# Substitutions in a minibinder against an SCP2 domain-containing protein

The target is an SCP2 domain-containing protein from Actinomycetes, or possibly one domain of it.

Target sequence: MSDAQNRFEELRPVIDSTSGDDLVEQIAKQPEGIDGVLDLVFELTPSTFKAEKTRKQQGTFLYEISTPEGAKHYHVEIDHGECRIGKGIPAEHKVKIGVALPDFLQMTTGKLAGPQAFMTGKLKVSGNTFFAMKWRDWFSTL

Starting binder sequence: MSKEELKEKARELIRELKKRLKAKGISIRKVVIEGKDEDISALAFVIKKYGESLDGIDEEDLKEFIERLERAIKKYQ

In silico complex, binder last:
Amino acid sequence: MSDAQNRFEELRPVIDSTSGDDLVEQIAKQPEGIDGVLDLVFELTPSTFKAEKTRKQQGTFLYEISTPEGAKHYHVEIDHGECRIGKGIPAEHKVKIGVALPDFLQMTTGKLAGPQAFMTGKLKVSGNTFFAMKWRDWFSTL
Amino acid sequence: MSKEELKEKARELIRELKKRLKAKGISIRKVVIEGKDEDISALAFVIKKYGESLDGIDEEDLKEFIERLERAIKKYQ
């Protein structure tokens, strides 16, 4: 396992055993802070990518993650069966996915299912809704 | 076909699909939560975002939605 995966496995019990503001507080207390934990998650995200499922589709996901420190932005570009991660707001995006930090983290572990999060109002999707739905086909949980 | 004509076609397909699902005792909510059918999930997501009127849906999404509805209708004949 990579150092990044080993670190995420240390965080998994915390993410799965708490929620809401308590989870935010626990993550903020980590040595790397909220930014470092989010950087870790997005560093690992390409390892779950299923290139064969994209069928030559392309576009960029913009994640806007709400935290007490302000919104954090990450983008994931899909092009020609490749996946590229970036920090910040890209020049263009096909879909924007807004989510609070604790809900986002529980989605990454699989504790909160994406369809459930959407149906209960935890995800704010703007832009191409069908492109948002492809995430669960193209990526697995960490 | 105009965007309004596509919306009318989509509304007809929604009614037909709901009728077939009801006749088979299939719960849309259960299908979505269990992840069993992505076309049924698309129905639920589109209705949640736009409502059954489909106001505000862009043409690209509307065309893909129609394709998914037609596929689902064949599946649940």
């Amino acid at each position: 396992m990579s150092d990044a995966q080993n670190r995420f496995e240390e965080l998994r019990p915390v993410i799965d055993s708490t929620s809401g503001d308590d989870l935010v507080e626990q993550i903020a207390k980590q040595p790397e802070g909220i930014d470092g934990v989010l950087d870790l998650v997005f560093e690992l995200t390409p390892s779950t990518f299923k290139a064969e499922k994209t069928r030559k589709q392309q576009g960029t996901f913009l994640y806007e993650i709400s935290t007490p420190e302000g919104a954090k932005h990450y983008h994931v570009e899909i092009d020609h069966g490749e996946c590229r991660i970036g920090k910040g707001i890209p020049a263009e995006h096909k879909v924007k996915i807004g989510v609070a930090l604790p809900d986002f983290l529980q989605m990454t572990t699989g504790k909160l299912a994406g369809p459930q999060a959407f149906m209960t109002g935890k995800l704010k999707v703007s832009g191409n809704t069908f492109f948002a739905m492809k995430w669960r086909d193209w990526f697995s949980t960490l | 076909m105009s965007k309004e004509e596509l919306k009318e076609k989509a509304r007809e397909l929604i009614r037909e699909l709901k009728k077939r699902l009801k006749a088979k005792g299939i719960s849309i909510r259960k299908v979505v939560i269990e992840g069993k059918d992505e076309d049924i999930s698309a129905l639920a997501f589109v209705i949640k975002k736009y409502g059954e009127s489909l106001d505000g849906i862009d043409e690209e999404d509307l065309k893909e939605f129609i394709e998914r509805l037609e596929r689902a209708i064949k599946k649940y004949q």

All structures and binding outcomes described here are computational predictions, not measurements.

## 1. K30Q

The substitution K30Q, in binder helix 2, is predicted to be neutral. Neither lysine nor glutamine makes a lasting contact with the target, which probably explains why removing the charge matters so little. The starting binder remains the parent sequence.

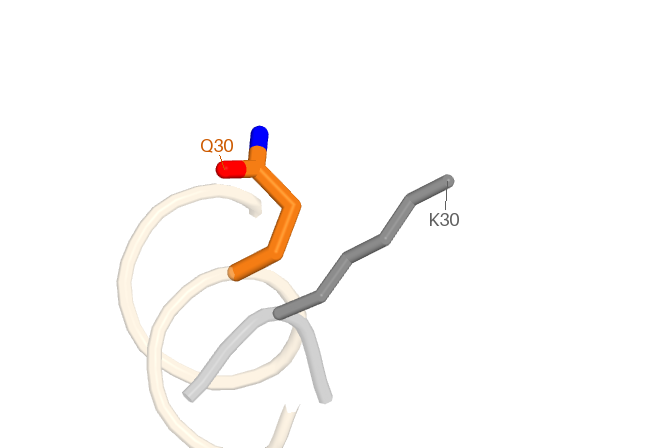
K30Q, with the old side chain in gray and the new one in orange; target residues, blue in close-ups, are too distant to appear here. Dashes in these pictures mark polar contacts in a single prediction; the text counts only contacts that most of the models share.

## 2. R68W

R68W, in helix 4, is predicted to improve binding and enters the parent sequence. Binder Arg68 lies against target Phe130, but places its positive charge near target Lys134. Tryptophan removes that repulsion, rests against target Phe130, Met133 and Lys134, and forms a hydrogen bond to target Asp137. A broad ring with an NH donor appears well suited to this nonpolar patch with an acidic edge. The binder also shifts, gaining a salt bridge from its Asp39 to target Arg136 and a hydrogen bond from its Ile33 backbone to target Gln116.

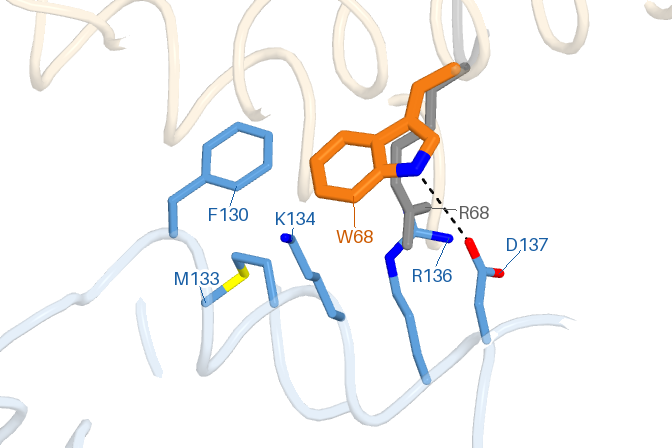
R68W with target Phe130, Met133, Lys134, Arg136 and Asp137, the old binder superimposed on the new pose.

## 3. F45M

With F45M in helix 3, the modelled interface deteriorates, and the substitution is not kept. Methionine preserves the ring's contacts with target Phe118, Thr129 and Met133 but loses target Met119. The hydrogen bond from binder Trp68 to target Asp137 also disappears. In this parent sequence, the slimmer side chain may fill the hydrophobic site less well.

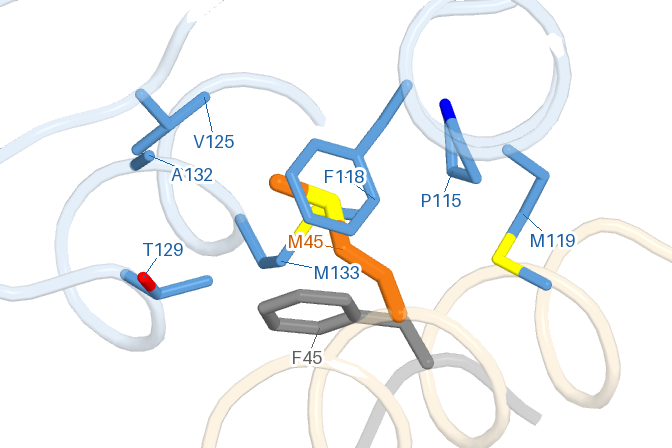
F45M among target Pro115, Phe118, Met119, Val125, Thr129, Ala132 and Met133.

## 4. I33T and D39E

Together, I33T in helix 2 and D39E in helix 3 are predicted to be strongly deleterious, and both are discarded. In the parent sequence, the Ile33 backbone bonds to target Gln116 and Asp39 pairs with target Arg136, whereas the new design cannot be placed reliably on the target. Threonine might weaken the helix, or the longer glutamate might misalign the salt bridge, but their effects cannot be separated.

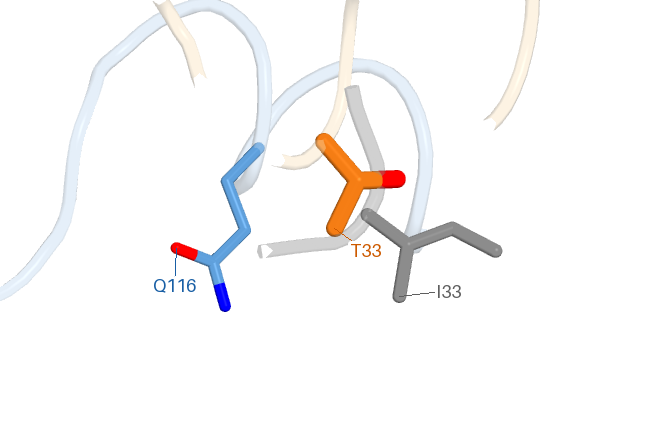
I33T beside target Gln116.

## 5. K48I and F65L

K48I in helix 3, combined with F65L in helix 4, is predicted to be tolerated without gain, so the parent sequence stands. Like the residues they replace, binder Ile48 meets target Met119 and binder Leu65 meets target Phe130. The binder shifts, gaining nonpolar contacts while losing others and the salt bridge to target Arg136. These changes may roughly cancel.

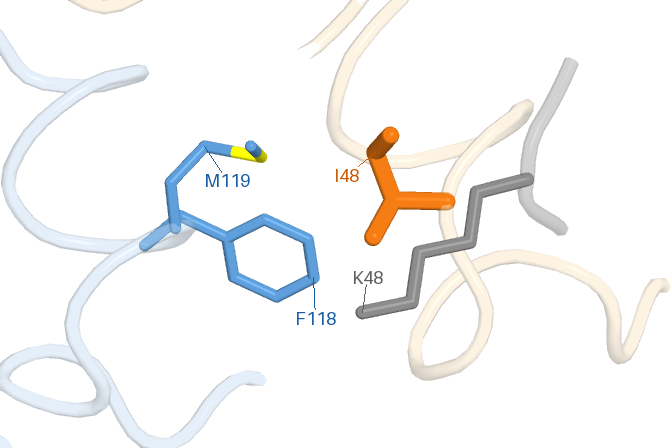
K48I beside target Phe118 and Met119.

## 6. G35D and E38N

The design carrying G35D, in the loop before helix 3, and E38N, within that helix, comes out behind in the prediction and is set aside. Binder Gly35 grazes target Gln116 and binder Glu38 rests on target Ala113, but neither replacement holds a steady contact. The binder moves, and its Trp68 loses the hydrogen bond to target Asp137, suggesting that changes around this loop can reach distant parts of the interface.

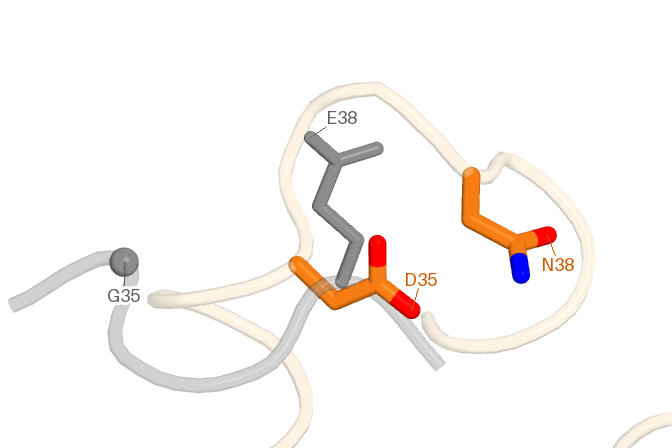
E38N and G35D, with the old binder superimposed on the new pose and no target residue near enough to draw.

## 7. E64V and F65L

E64V and F65L, both in helix 4, are predicted to be highly beneficial and join the parent sequence. Binder Glu64 contacts target Phe130 and forms a salt bridge with target Lys134, but also sits near the negative charge of target Asp137. Valine keeps only the Phe130 contact, and binder Leu65 touches that same ring, as phenylalanine does.

A nonpolar side chain at position 64 plausibly avoids both repulsion and the cost of partly burying a charge. The neutral outcome of design 5, which includes F65L, points toward E64V, although neither substitution is tested alone.

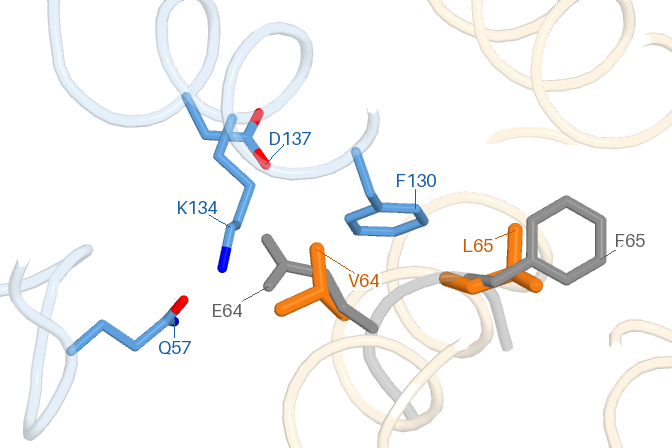
E64V and F65L with target Gln57, Phe130, Lys134 and Asp137.

## 8. G35R

The loop substitution G35R is predicted to impair binding severely and is not retained. Where glycine only brushes target Gln116, arginine lies against it and forms hydrogen bonds to the backbone of target Gly110 and Lys111. Elsewhere, binder Ala42 loses target Pro115, and binder Arg71 approaches the like-charged target Lys53. The contacts do not readily explain so large a penalty; the loop may need a backbone conformation that favors glycine.

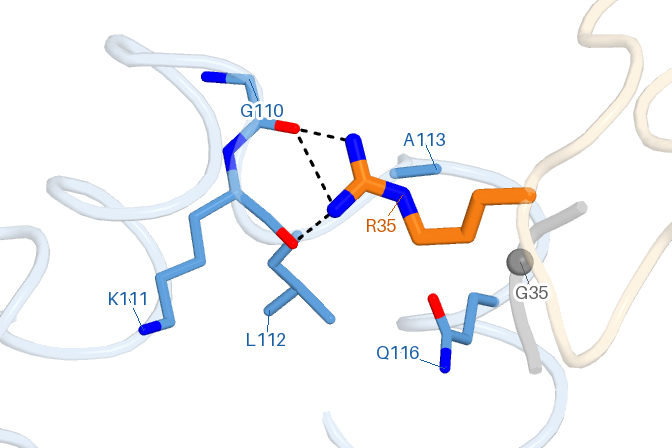
G35R with target Gly110, Lys111, Leu112, Ala113 and Gln116.

## 9. V32Q

V32Q, in helix 2, is predicted to be deleterious, so valine stays. Both side chains touch target Met119, but the polar amide is probably a poorer partner for methionine. Binder Ala42, Lys48 and Tyr50 also lose their respective contacts with target Pro115, Met119 and Phe130.

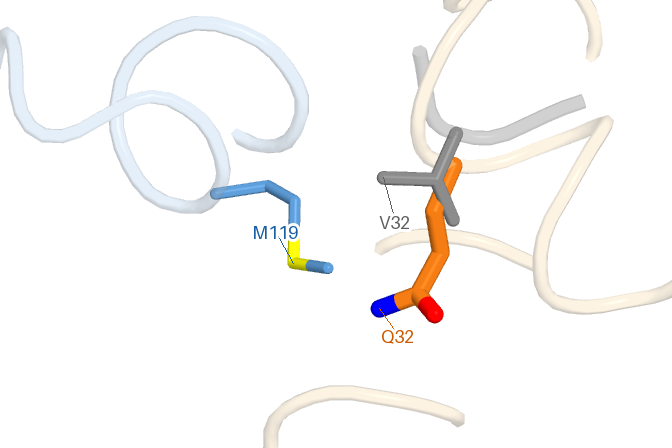
V32Q beside target Met119.

## 10. E34R and E38H

When E34R in helix 2 accompanies E38H in helix 3, the modelled interface deteriorates sharply, and neither is kept. Binder position 34 remains at the fringe of target Gln116, while binder His38 retains target Ala113 and adds target Arg136. The losses lie elsewhere: binder Ala42, Phe45 and Ile57 part from target Pro115, Met119 and Phe130, respectively. Looser hydrophobic packing may be responsible, though it cannot be traced to either substitution.

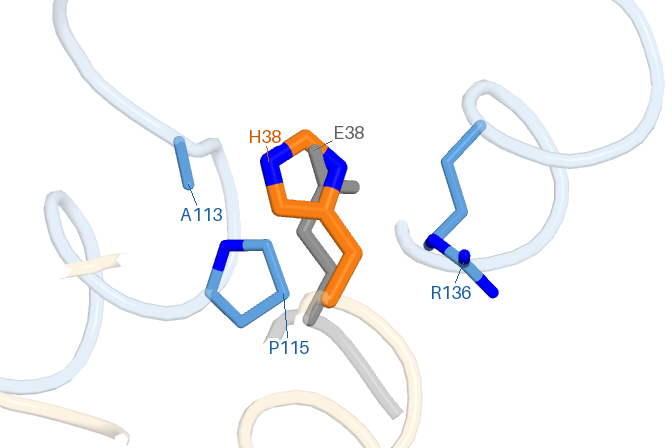
E38H with target Ala113, Pro115 and Arg136.

## 11. I33K and E60R

I33K in helix 2 and E60R in helix 4 are jointly predicted to impair binding, leaving the parent sequence unchanged. Binder Arg60 engages target Gln57 more closely than glutamate does and bonds to the backbone of target Lys56. However, binder Lys33 lacks isoleucine's backbone hydrogen bond to target Gln116, and packing around target Met119 and Phe130 thins. The peripheral gains apparently fail to offset these losses.

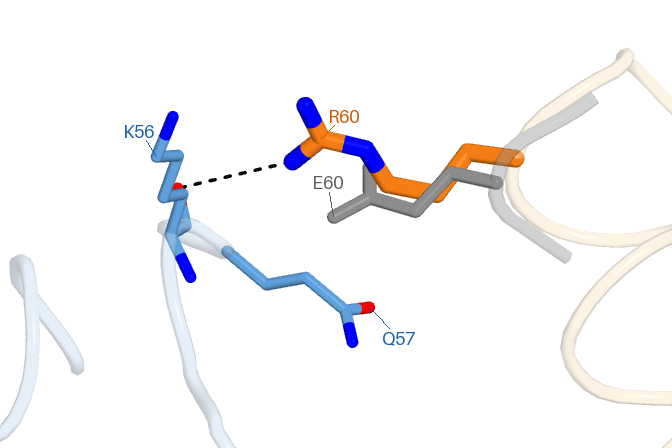
E60R beside target Lys56 and Gln57.

## 12. F45M and R71Q

The pairing of F45M in helix 3 with R71Q in helix 4 comes out ahead in the prediction and becomes the parent sequence. Binder Met45 keeps target Phe118, Met119 and Met133, exchanging target Thr129 for Pro115. Binder Arg71 forms a salt bridge with target Asp137 but lies near the like-charged target Arg136; glutamine gives up both interactions. Binder Glu38 also gains contact with target Pro115 and Arg136.

F45M alone is deleterious in design 3, where it loses target Met119. The gain here could therefore come from R71Q, or from methionine fitting better once helix 4 has changed.

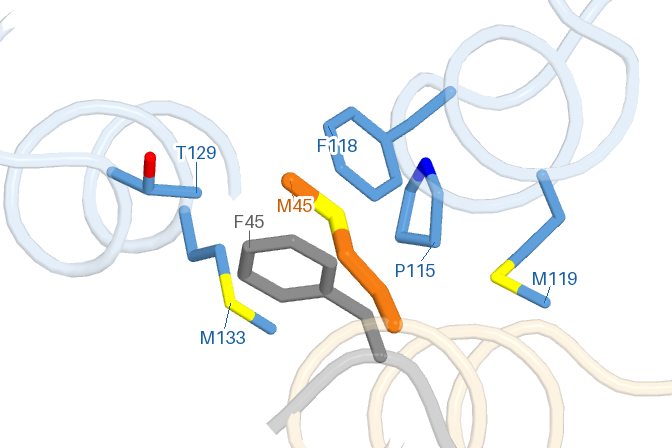
F45M among target Pro115, Phe118, Met119, Thr129 and Met133.

## 13. K49E and W68R

K49E in helix 3, together with the reversion W68R in helix 4, is predicted to be severely damaging and is rejected. In the parent sequence, Lys49 meets target Thr129, and Trp68 spans target Phe130, Met133, Lys134 and Asp137. The new design has no dependable binding geometry. A cost for losing tryptophan agrees with design 2, but the charge reversal at position 49 may contribute too.

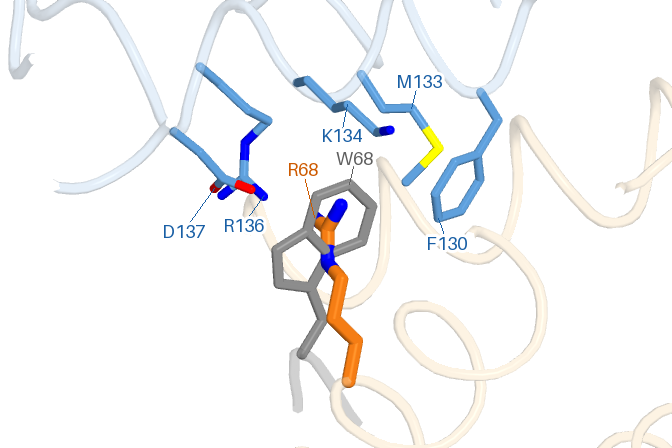
W68R with target Phe130, Met133, Lys134, Arg136 and Asp137.

## 14. I33A and A42E

With I33A in helix 2 and A42E in helix 3, the design falls far behind in the prediction and is dropped. Its placement is too uncertain to assign contacts. Binder Ala42 sits against target Pro115, where a larger, charged side chain may not fit. Shortening binder Ile33 could also unsettle the backbone that bonds to target Gln116.

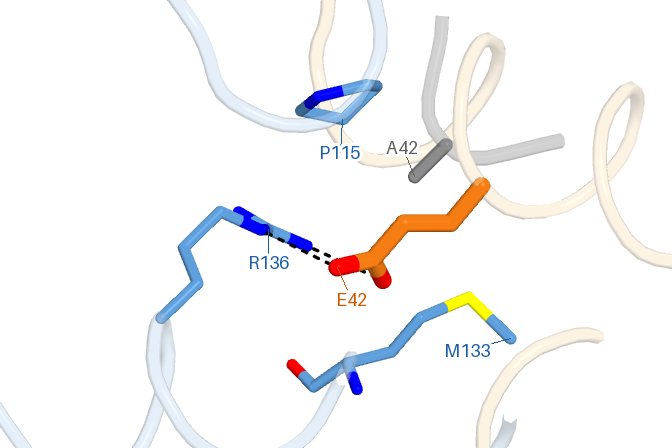
A42E with target Pro115, Met133 and Arg136.

## 15. G35R

Applied to the current parent sequence, G35R is predicted to be strongly deleterious, and glycine is retained. Arginine again bonds to the backbone of target Gly110 and Lys111, and here lies against target Ala113 and Gln116. Binder Glu38 meanwhile loses its packing with target Ala113, Pro115 and Arg136. Since design 8 loses different contacts yet fares similarly, a loop preference for glycine is a plausible common cause.

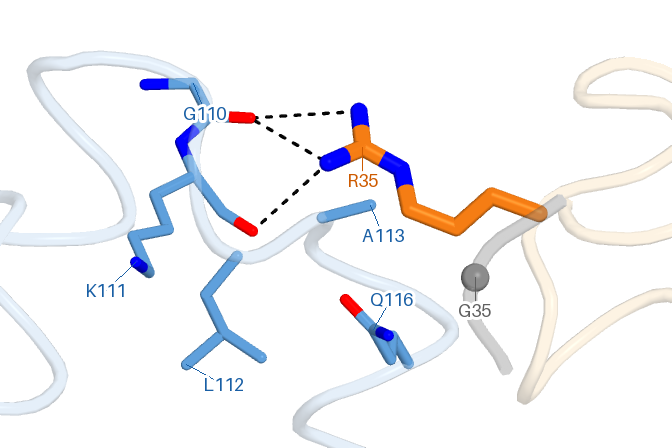
G35R alongside target Gly110, Lys111, Leu112, Ala113 and Gln116.

## 16. K36I

K36I, in the same loop, is predicted to be neutral and is not carried forward. Neither side chain engages the target consistently, so the sensitivity at binder position 35 does not appear to extend to its neighbor.

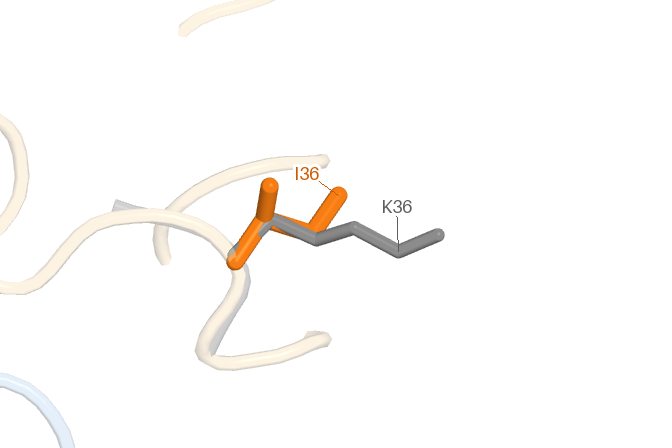
K36I, with no target residue near enough to draw.

## 17. K9R and V64E

Combining K9R in helix 1 with the reversion V64E in helix 4 is predicted to impair binding greatly, and the parent sequence is kept. No reliable arrangement of the complex emerges. Binder Lys9 has no stable target contact, whereas binder Val64 touches target Phe130, so restoring a charge at position 64 is the likelier cause. Earlier parents do form a modelled complex with Glu64, however, and an effect of K9R cannot be excluded.

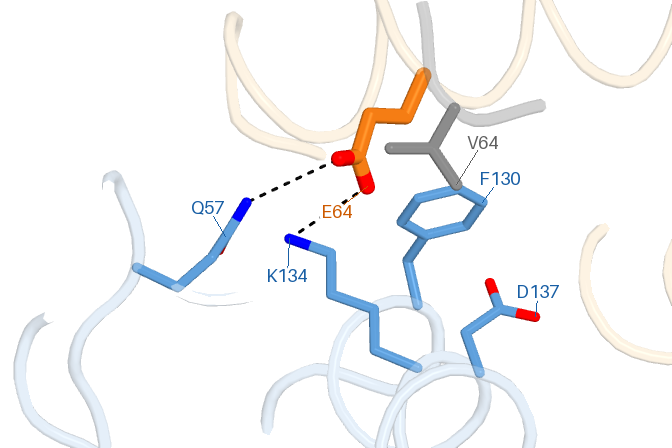
V64E with target Gln57, Phe130, Lys134 and Asp137.

## 18. E34L and E60Q

E34L in helix 2 and E60Q in helix 4 are together predicted to be highly damaging, and neither is adopted. Binder position 34 still only skims target Gln116, while position 60 trades a marginal contact with target Arg55 for a closer one with target Gln57. Some packing against target Phe118 and Met119 is lost, and some against target Phe130 is gained. These modest changes do not explain the size of the effect.

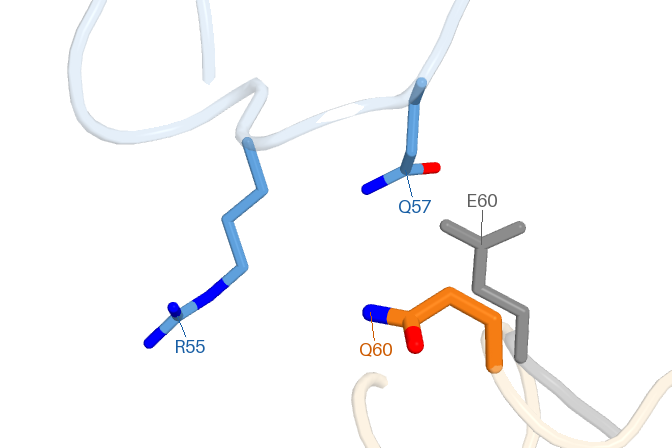
E60Q beside target Arg55 and Gln57.

## What the predictions favor

Design 12 is the best overall. It carries F45M, E64V, F65L, W68 from the R68W substitution, and R71Q, has a confidently modelled interface, and is predicted to bind far better than the starting binder.

Final binder sequence: MSKEELKEKARELIRELKKRLKAKGISIRKVVIEGKDEDISALAMVIKKYGESLDGIDEEDLKVLIEWLEQAIKKYQ

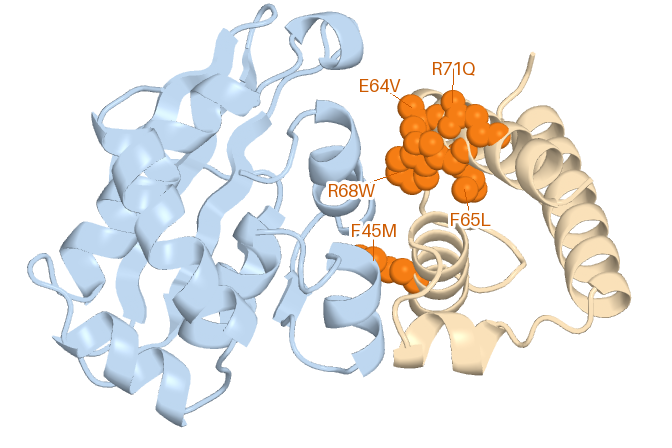
The final complex, with the target in pale blue, the binder in pale orange and the side chains that differ from the start as orange spheres.

The predictions favor nonpolar coverage of two neighboring target patches. Around target Phe130, binder Tyr50, Ile57, Val64, Leu65 and Trp68 carry the interface. Position 68 favors a large aromatic side chain that can also donate a hydrogen bond to target Asp137, and position 64 appears to prefer a small hydrophobic one. Around target Pro115, Phe118 and Met119, the binder presents Val32, Ala42, Ala44, Met45 and Lys48. Position 32 favors valine over glutamine, position 42 probably needs to stay small, and the better hydrophobic residue at 45 may depend on the surrounding sequence.

Polar contacts border these patches: binder Glu38 and Asp39 pair with target Arg136, binder Asp61 with target Lys134, and binder Glu67 with target Arg55, while the binder's Ile33 backbone bonds to target Gln116.

The predictions disfavor arginine in place of binder Gly35 or Trp68. Less certainly, because the evidence comes from paired substitutions, they disfavor glutamate at 42 or 64 and replacement of binder Ile33, Glu34, Glu38 or Glu60. Preserving the central nonpolar packing and the loop glycine is predicted to serve a binder better than adding hydrogen bonds at the rim.